User: The target is a probable sensor/response regulator hybrid from Vibrionaceae, possibly just one domain of it.

Target sequence: MLVVDDIKMNQIIIKEMLSKLSIKPDITNNGIEALEAAKSKEYDIILMDCRMPEMDGFEATTKLRERAFKRPIIALTASTTKTERALCFDSGMDDVLTKPYRAADLLHLLTKWCHP

Starting minibinder: HLSPRERERYRRRRVRMARQLFRDLLYEFDLPMAENTEDAAFLLIRIIRAAYREFADVRENVALLPRERRFIERKMRQILALLRRAQRHYASFQ

Here is the predicted structure of the unmutated complex.
């Protein structure tokens, strides 16, 4: 699992939530680092923050899909607008997790997209 | 080996990130605990401990200016106070 978020608190929160599921994610700070990590390692799912400096999640997702990355990419977004949601799917994301999210929301999403 | 300029940029970045982390932690702690559950209370404790470890890492691994060191150490004490409050809240579910 790869988690892409530029905010340390967000990284701490999701890392602690995933720890309860015995999941240790790789964490990167922007879209550029995410692209580099995906070259070096196969990820079965990516949790991609939408708004980040350097390269945002929409551009990073587009580039991952251009590189034939086919595994689930889940948008992490603070926005609930139809416009933002459409932008997530148009860039190639498979689902959306709205911030703030609870551990149950994360578990439900992982159950939907990940195979034990 | 970092150059003197690179060391200064690294120091400033680590201190800036620590300042932001503390502000975000206060936001997470000061939000109404709408999810007033044992699991949420336990998660908050883990988050506060992780934030404390990040500050400890800065104190141990960054060549801080005296003012910056005092700031980091003051925030670490404040984070421990938040931790004690969160632990008392968690204990109420036992």
């Amino acid at each position: 699992m790869l988690v892409v978020d530029d905010i340390k608190m967000n990284q701490i929160i999701i890392k602690e939530m995933l720890s309860k599921l015995s999941i240790k994610p790789d964490i990167t700070n922007n879209g550029i680092e995410a692209l580099e990590a995906a070259k070096s390692k196969e990820y079965d799912i990516i949790l991609m923050d939408c708004r980040m400096p350097e390269m945002d999640g929409f551009e990073a997702t587009t580039k991952l899909r251009e590189r034939a990355f086919k595994r689930p990419i889940i948008a992490l977004t603070a926005s609930t607008t139809k416009t933002e949601r459409a932008l997530c799917f148009d860039s190639g994301m498979d689902d959306v997790l709205t911030k703030p999210y609870r551990a149950a929301d994360l578990l439900h999403l992982l159950t939907k997209w990940c195979h034990p | 080996h970092l150059s003197p300029r690179e060391r200064e940029r690294y120091r400033r970045r680590r201190v800036r990130m620590a300042r932001q982390l503390f502000r975000d932690l206060l936001y997470e702690f000061d939000l109404p605990m709408a999810e007033n559950t044992e699991d949420a209370a336990f998660l908050l404790i883990r988050i506060i401990r992780a934030a404390y470890r990040e500050f400890a890492d800065v104190r141990e691994n960054v060549a801080l200016l005296p003012r910056e060191r005092r700031f980091i150490e003051r925030k670490m004490r404040q984070i421990l106070a938040l931790l004690r409050r969160a632990q008392r809240h968690y204990a109420s579910f036992q």

Model: Every structure and binding effect discussed here is computed, and none is measured.

User: The first candidate is D24G/E54A. Binder D24 in helix 1 touches target M9, and E54 in helix 2 touches target K8. What happens?

Model: The pair is predicted to impair binding severely, leaving no reliable pose. Glycine may loosen the helix while alanine removes a negative charge near K8, but their effects cannot be separated.

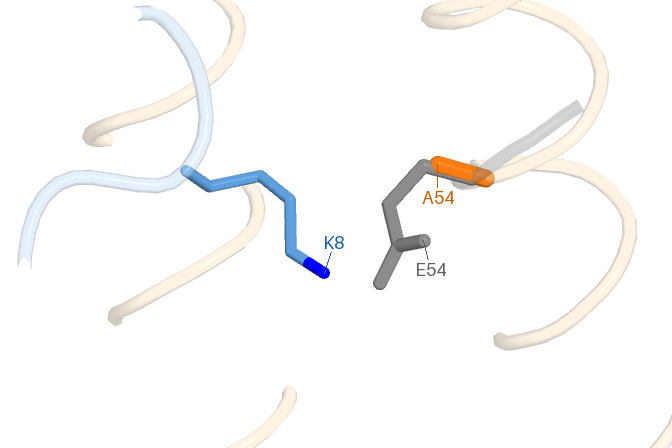
E54A beside target K8, overlaid on the earlier pose, with the old side chain gray, the new one orange and target residues blue. Dashes in these pictures mark polar contacts in a single prediction; the text follows the consensus of the predictions, so the two can differ.

User: What about L31F? This helix 1 leucine has no steady target contact.

Model: Predicted binding is essentially unchanged. The phenylalanine finds no steady partner either, so the starting design remains the current lead.

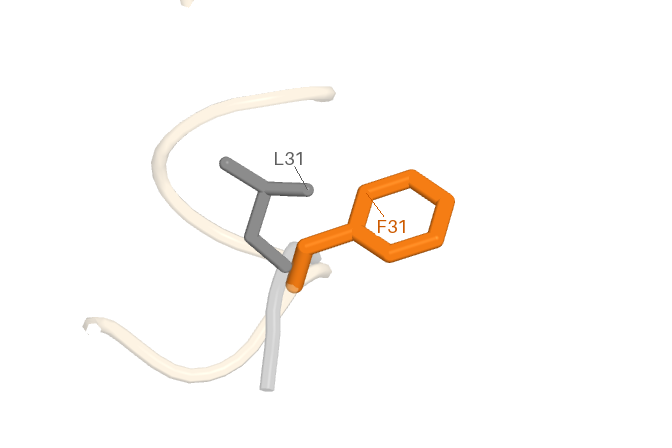
L31F, with no target residue close enough to draw.

User: And E28Y, where the helix 1 glutamate lies against target M9 and I13?

Model: This is predicted to improve binding, and it becomes the current lead. Tyrosine keeps both contacts, and its ring probably suits these hydrophobic neighbors better than a charged group does. Binder L31 also reaches target P100, and binder I47 reaches target E16.

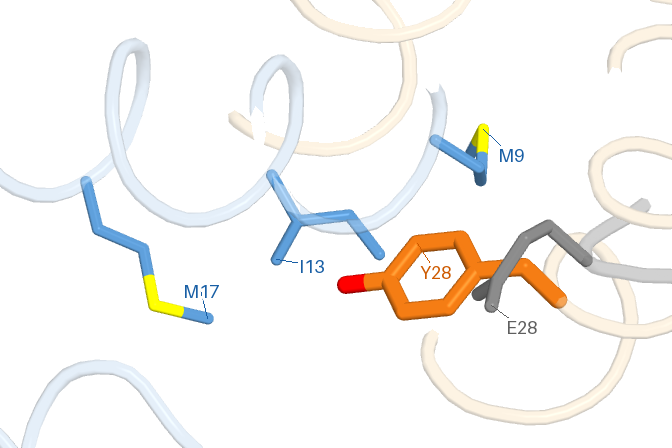
E28Y with target M9, I13 and M17.

User: How does L31F/A41D fare? L31 now meets target P100, while A41 in helix 2 has no steady target contact.

Model: It is predicted to impair binding greatly. Neither new residue holds on to the target, so the P100 contact goes. L31F was harmless earlier, which casts suspicion on aspartate disturbing helix 2, though that comparison lacked Y28.

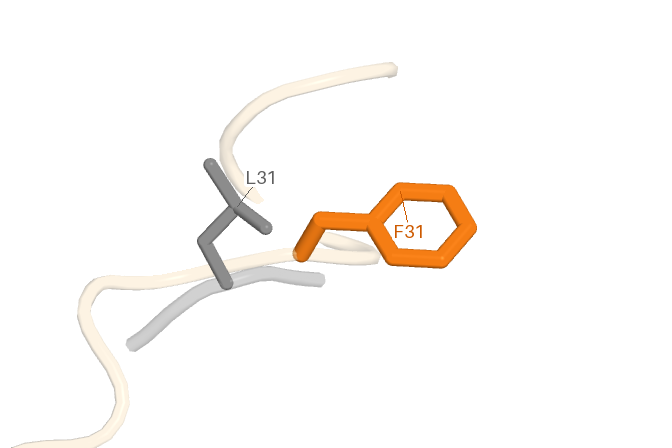
L31F, with the old binder overlaid on the new pose and no target residue close enough to draw.

User: Binder E35, in helix 1, rests against target R102. What does E35A do?

Model: Modelled binding hardly moves, and the current lead stays. Alanine loses R102, but binder M33 picks up the target's P100, Y101 and R102 loop, which may compensate.

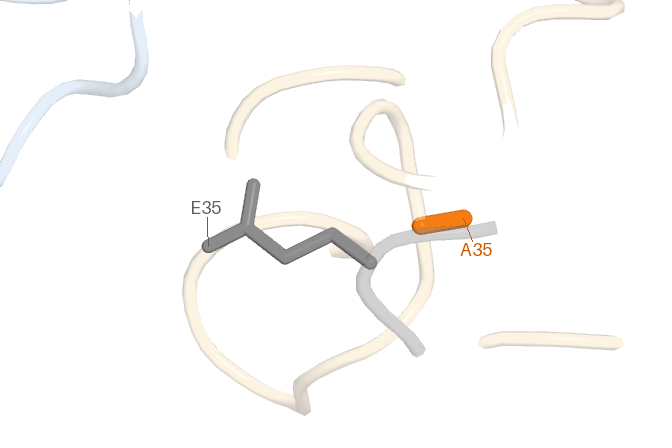
E35A, with the old binder overlaid on the new pose and no target residue close enough to draw.

User: Next is L21F/L25S in helix 1. L21 touches target K8, M9 and I12, and L25 touches M9.

Model: Together they are predicted to impair binding drastically, and no dependable pose emerges. A larger ring could crowd the patch around M9, and a small polar serine could leave it poorly covered. Either may be responsible.

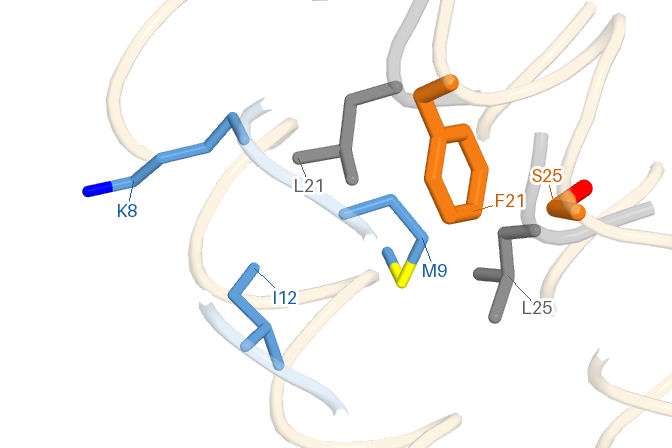
L21F/L25S with target K8, M9 and I12.

User: What about L31F/A51V? L31 contacts target P100, and A51 in helix 2 only grazes target I12.

Model: The combination is predicted to improve binding, so the current lead now carries E28Y/L31F/A51V. F31 spans target P100, Y101 and R102, and V51 meets target M9, although binder I47 and A50 ease away from I12. Extra hydrophobic coverage at two sites plausibly helps, but neither substitution can claim sole credit. F31 has not reached this loop before, so its fit seems to depend on the rest of the binder.

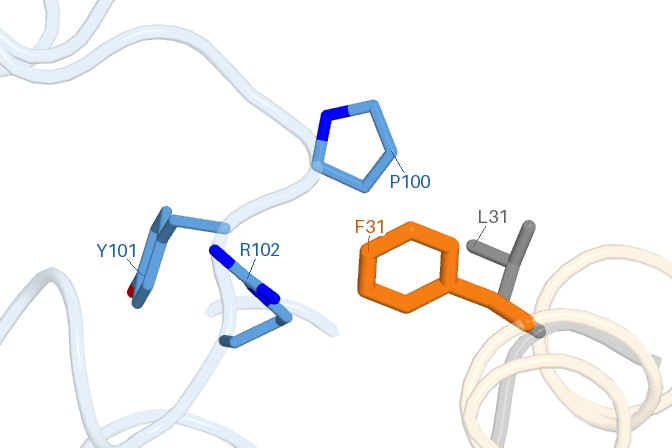
L31F with target P100, Y101 and R102.

User: Binder D39 in helix 2 forms a salt bridge with target K20. How does D39Y compare?

Model: It comes out about level in predicted binding and is not kept. Tyrosine lies against target K20 and A103, perhaps trading the charge pair for packing of similar value.

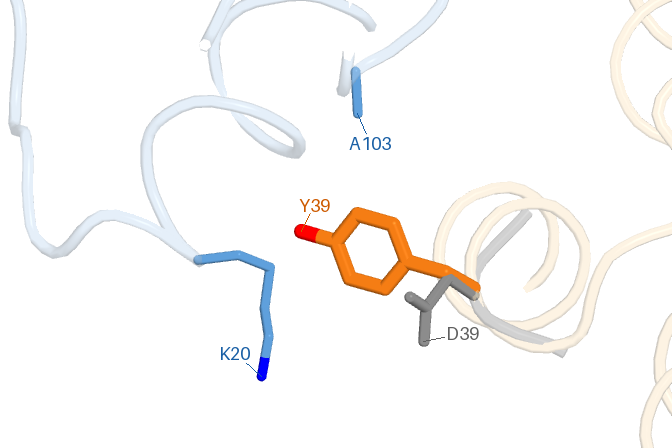
D39Y with target K20 and A103.

User: And E35K/A50W? E35 touches target R102, while A50 in helix 2 just brushes target I12 and E16.

Model: This candidate is predicted to impair binding sharply, with no trustworthy pose. Lysine could repel R102, and tryptophan could be too bulky for the space beside I12. The pairing hides which matters more.

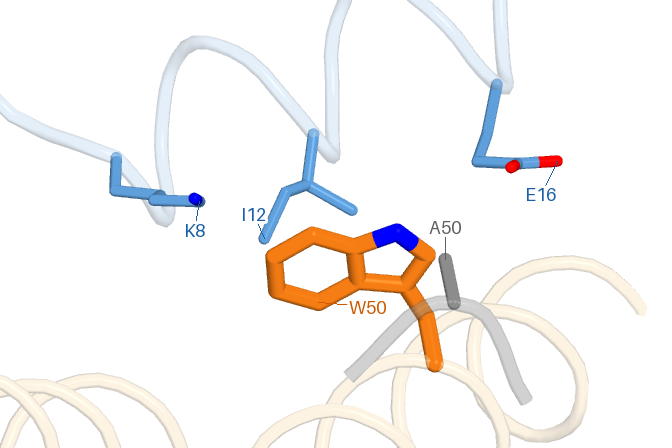
A50W with target K8, I12 and E16.

User: What does L25F do to a leucine that sits against target M9?

Model: No real change in binding is predicted. Phenylalanine keeps the M9 contact, suggesting that either hydrophobic side chain serves. The current lead retains leucine.

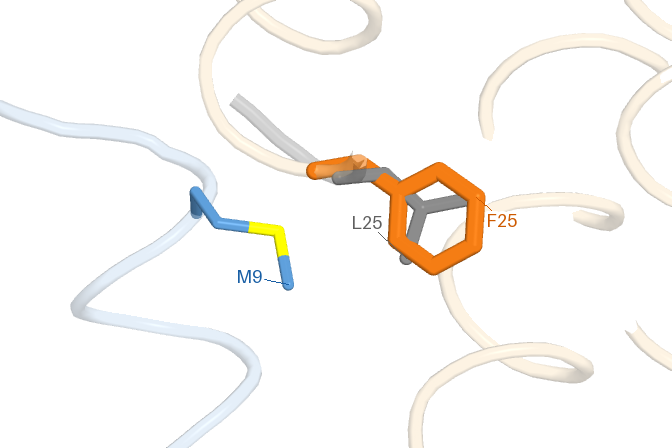
L25F with target M9.

User: Then L25N/F31P? L25 touches target M9, and F31 covers target P100, Y101 and R102.

Model: These are predicted to impair binding heavily, and the model settles on no convincing pose. Asparagine puts a polar group by M9, while proline removes the aromatic ring and may distort helix 1. Both are plausible causes.

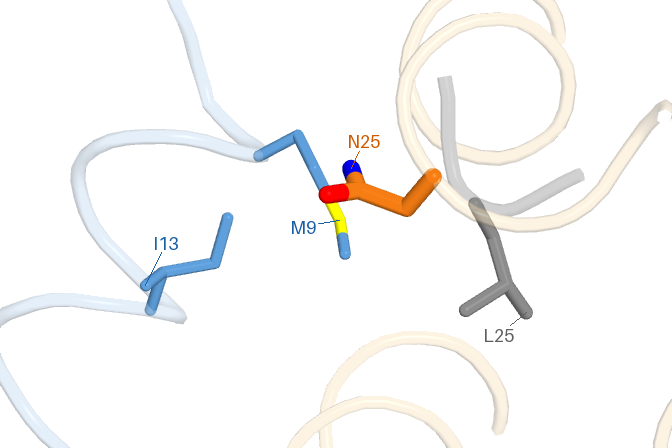
L25N with target M9 and I13, overlaid on the earlier pose.

User: What about A50S, at the alanine that skims target I12 and E16?

Model: Computed binding stays much the same, so the current lead stands. Serine touches I12 and hydrogen bonds to E16. That bond may simply replace one to water, yielding little net benefit.

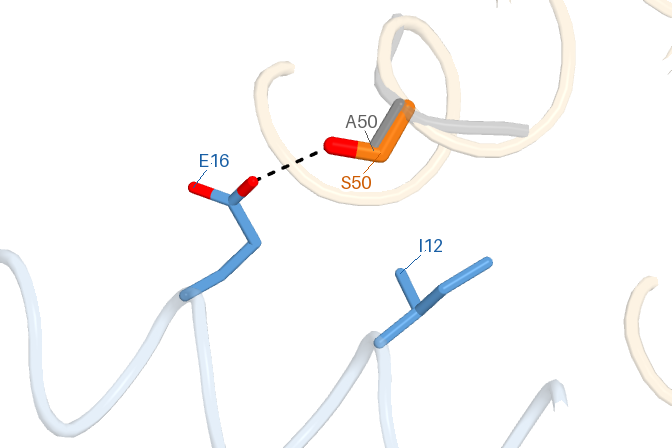
A50S with target I12 and E16.

User: How about F31R/P32L in helix 1? F31 lies across target P100, Y101 and R102, and P32 has no steady target contact.

Model: The pair is predicted to impair binding. R31 keeps only P100, L32 finds no partner, and binder E35 loses R102. In helix 2, I47 trades target E16 for M9 and I12, and A50 regains I12. Arginine probably suits the positive R102 less well than an aromatic ring, though replacing proline may also shift the backbone.

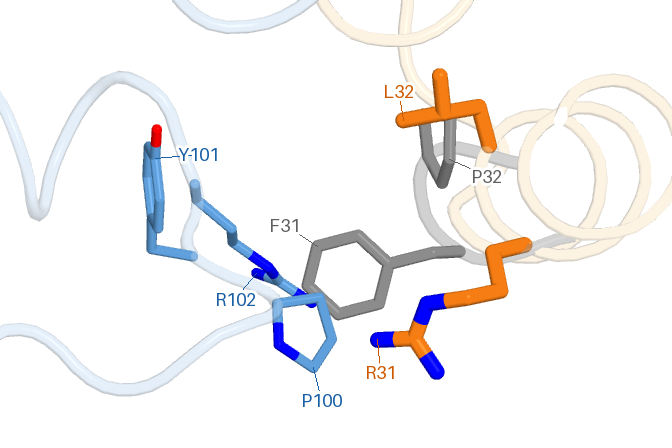
F31R/P32L with target P100, Y101 and R102.

User: Y28 contacts target M9 and I13. What happens with Y28F?

Model: Removing the hydroxyl is predicted to impair binding. F28 keeps both contacts, but binder L25 loses M9 and F31 loses Y101 and R102, even as E35 gains a salt bridge with R102. The hydroxyl may help position helix 1, although the contacts do not show how.

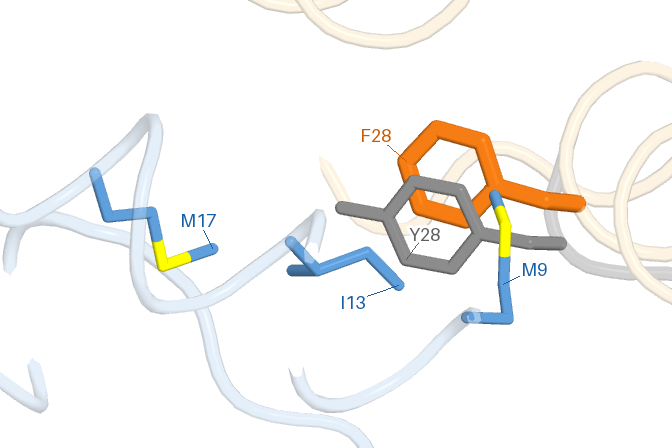
Y28F with target M9, I13 and M17.

User: And L21F/L43I? L21 touches target K8, M9 and I12, and L43 in helix 2 touches target E16 and M17.

Model: They are predicted to impair binding. Both new residues keep those partners, I43 adds target K20, and binder A50 gains I12, so the contacts do not explain the decline. L21F has now appeared in two unfavorable pairs, which is suggestive but does not isolate it.

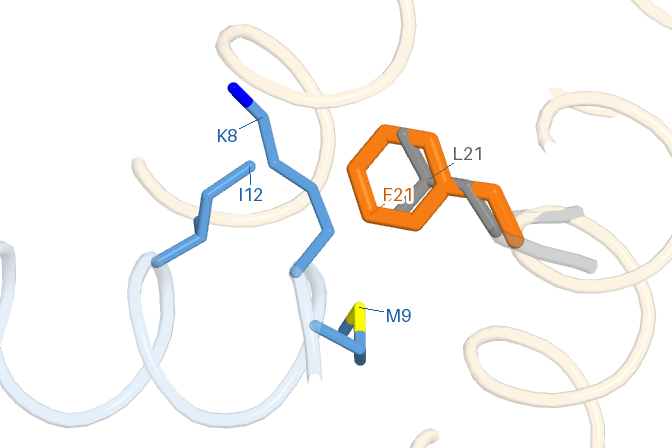
L21F with target K8, M9 and I12.

User: What does E35G do, given that E35 leans on target R102?

Model: Glycine is predicted to impair binding. It loses R102, and F31 slips off Y101 and R102, despite binder M33 reaching R102 and binder R53 pairing with target E16. Alanine was tolerated in an earlier lead, so added backbone flexibility is a likelier cause than lost charge alone.

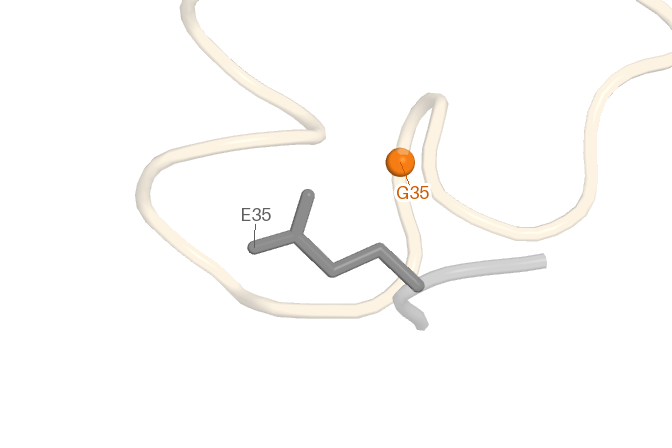
E35G, with the old binder overlaid on the new pose and no target residue close enough to draw.

User: Binder R46 in helix 2 packs against target E16, forms a salt bridge with it and hydrogen bonds to target S19. What about R46Q?

Model: Predicted binding holds roughly steady, and the current lead keeps arginine. Glutamine still touches E16 but loses both polar links, which suggests they contribute little, perhaps because water competes for them.

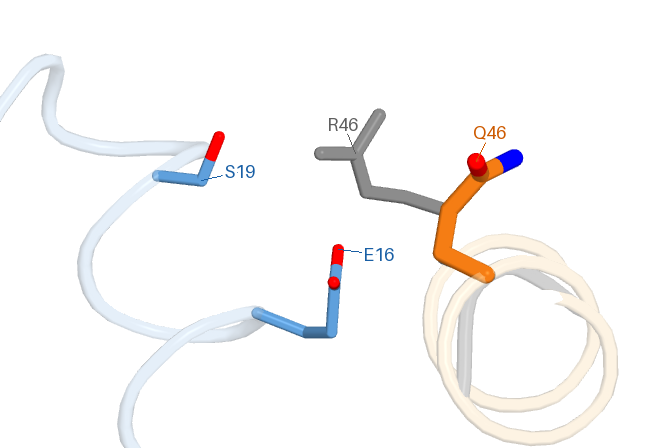
R46Q with target E16 and S19.

User: And L21T, at the leucine lying against target K8, M9 and I12?

Model: It makes little difference to modelled binding and is not adopted. Threonine only grazes those residues, while the binder's own M17 reaches target K8, possibly offsetting the loss.

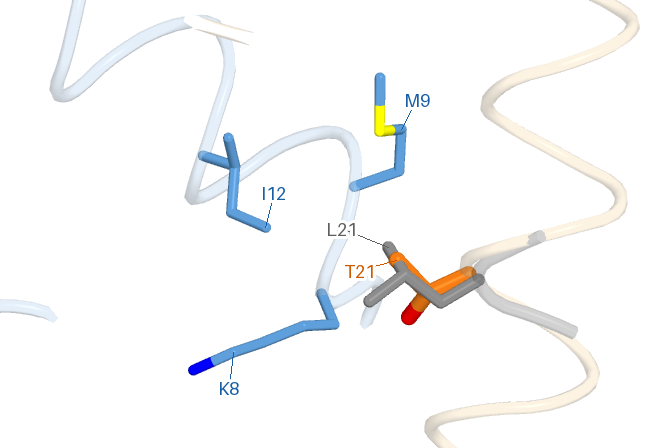
L21T with target K8, M9 and I12.

User: Which design is best overall, and what does this target want?

Model: The best carries E28Y/L31F/A51V. It is predicted to improve binding greatly over the start, with a confidently modelled interface.

Final sequence: HLSPRERERYRRRRVRMARQLFRDLLYYFDFPMAENTEDAAFLLIRIIRAVYREFADVRENVALLPRERRFIERKMRQILALLRRAQRHYASFQ

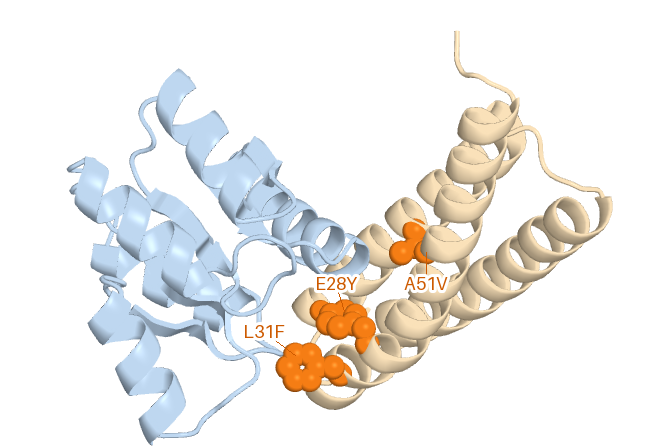
The final complex, with the target pale blue, the binder pale orange and side chains that differ from the start as orange spheres.

The predictions favor hydrophobic coverage of the target's helical patch at M9, I12 and I13, supplied by binder L21, L25, Y28, I47 and V51. Position 28 has the clearest preference, tyrosine over both glutamate and phenylalanine. Position 25 accepts leucine or phenylalanine, and position 21 tolerates the smaller threonine. F31 covers the target's P100 to R102 loop, with its predicted benefit seen only alongside Y28 and V51.

Binder L43 lies on target E16 and M17, D24 touches M9, and E54 pairs with K8, though none was changed alone. The salt bridges from binder D39 and R46 look replaceable, and position 50 accepts small residues, alanine or serine.

The predictions argue against glycine at binder position 35. With less certainty, because they came in pairs, they also disfavor D24G/E54A, bulk at 21 or 50, polar residues at 25, arginine or proline at 31, lysine at 35 and aspartate at 41.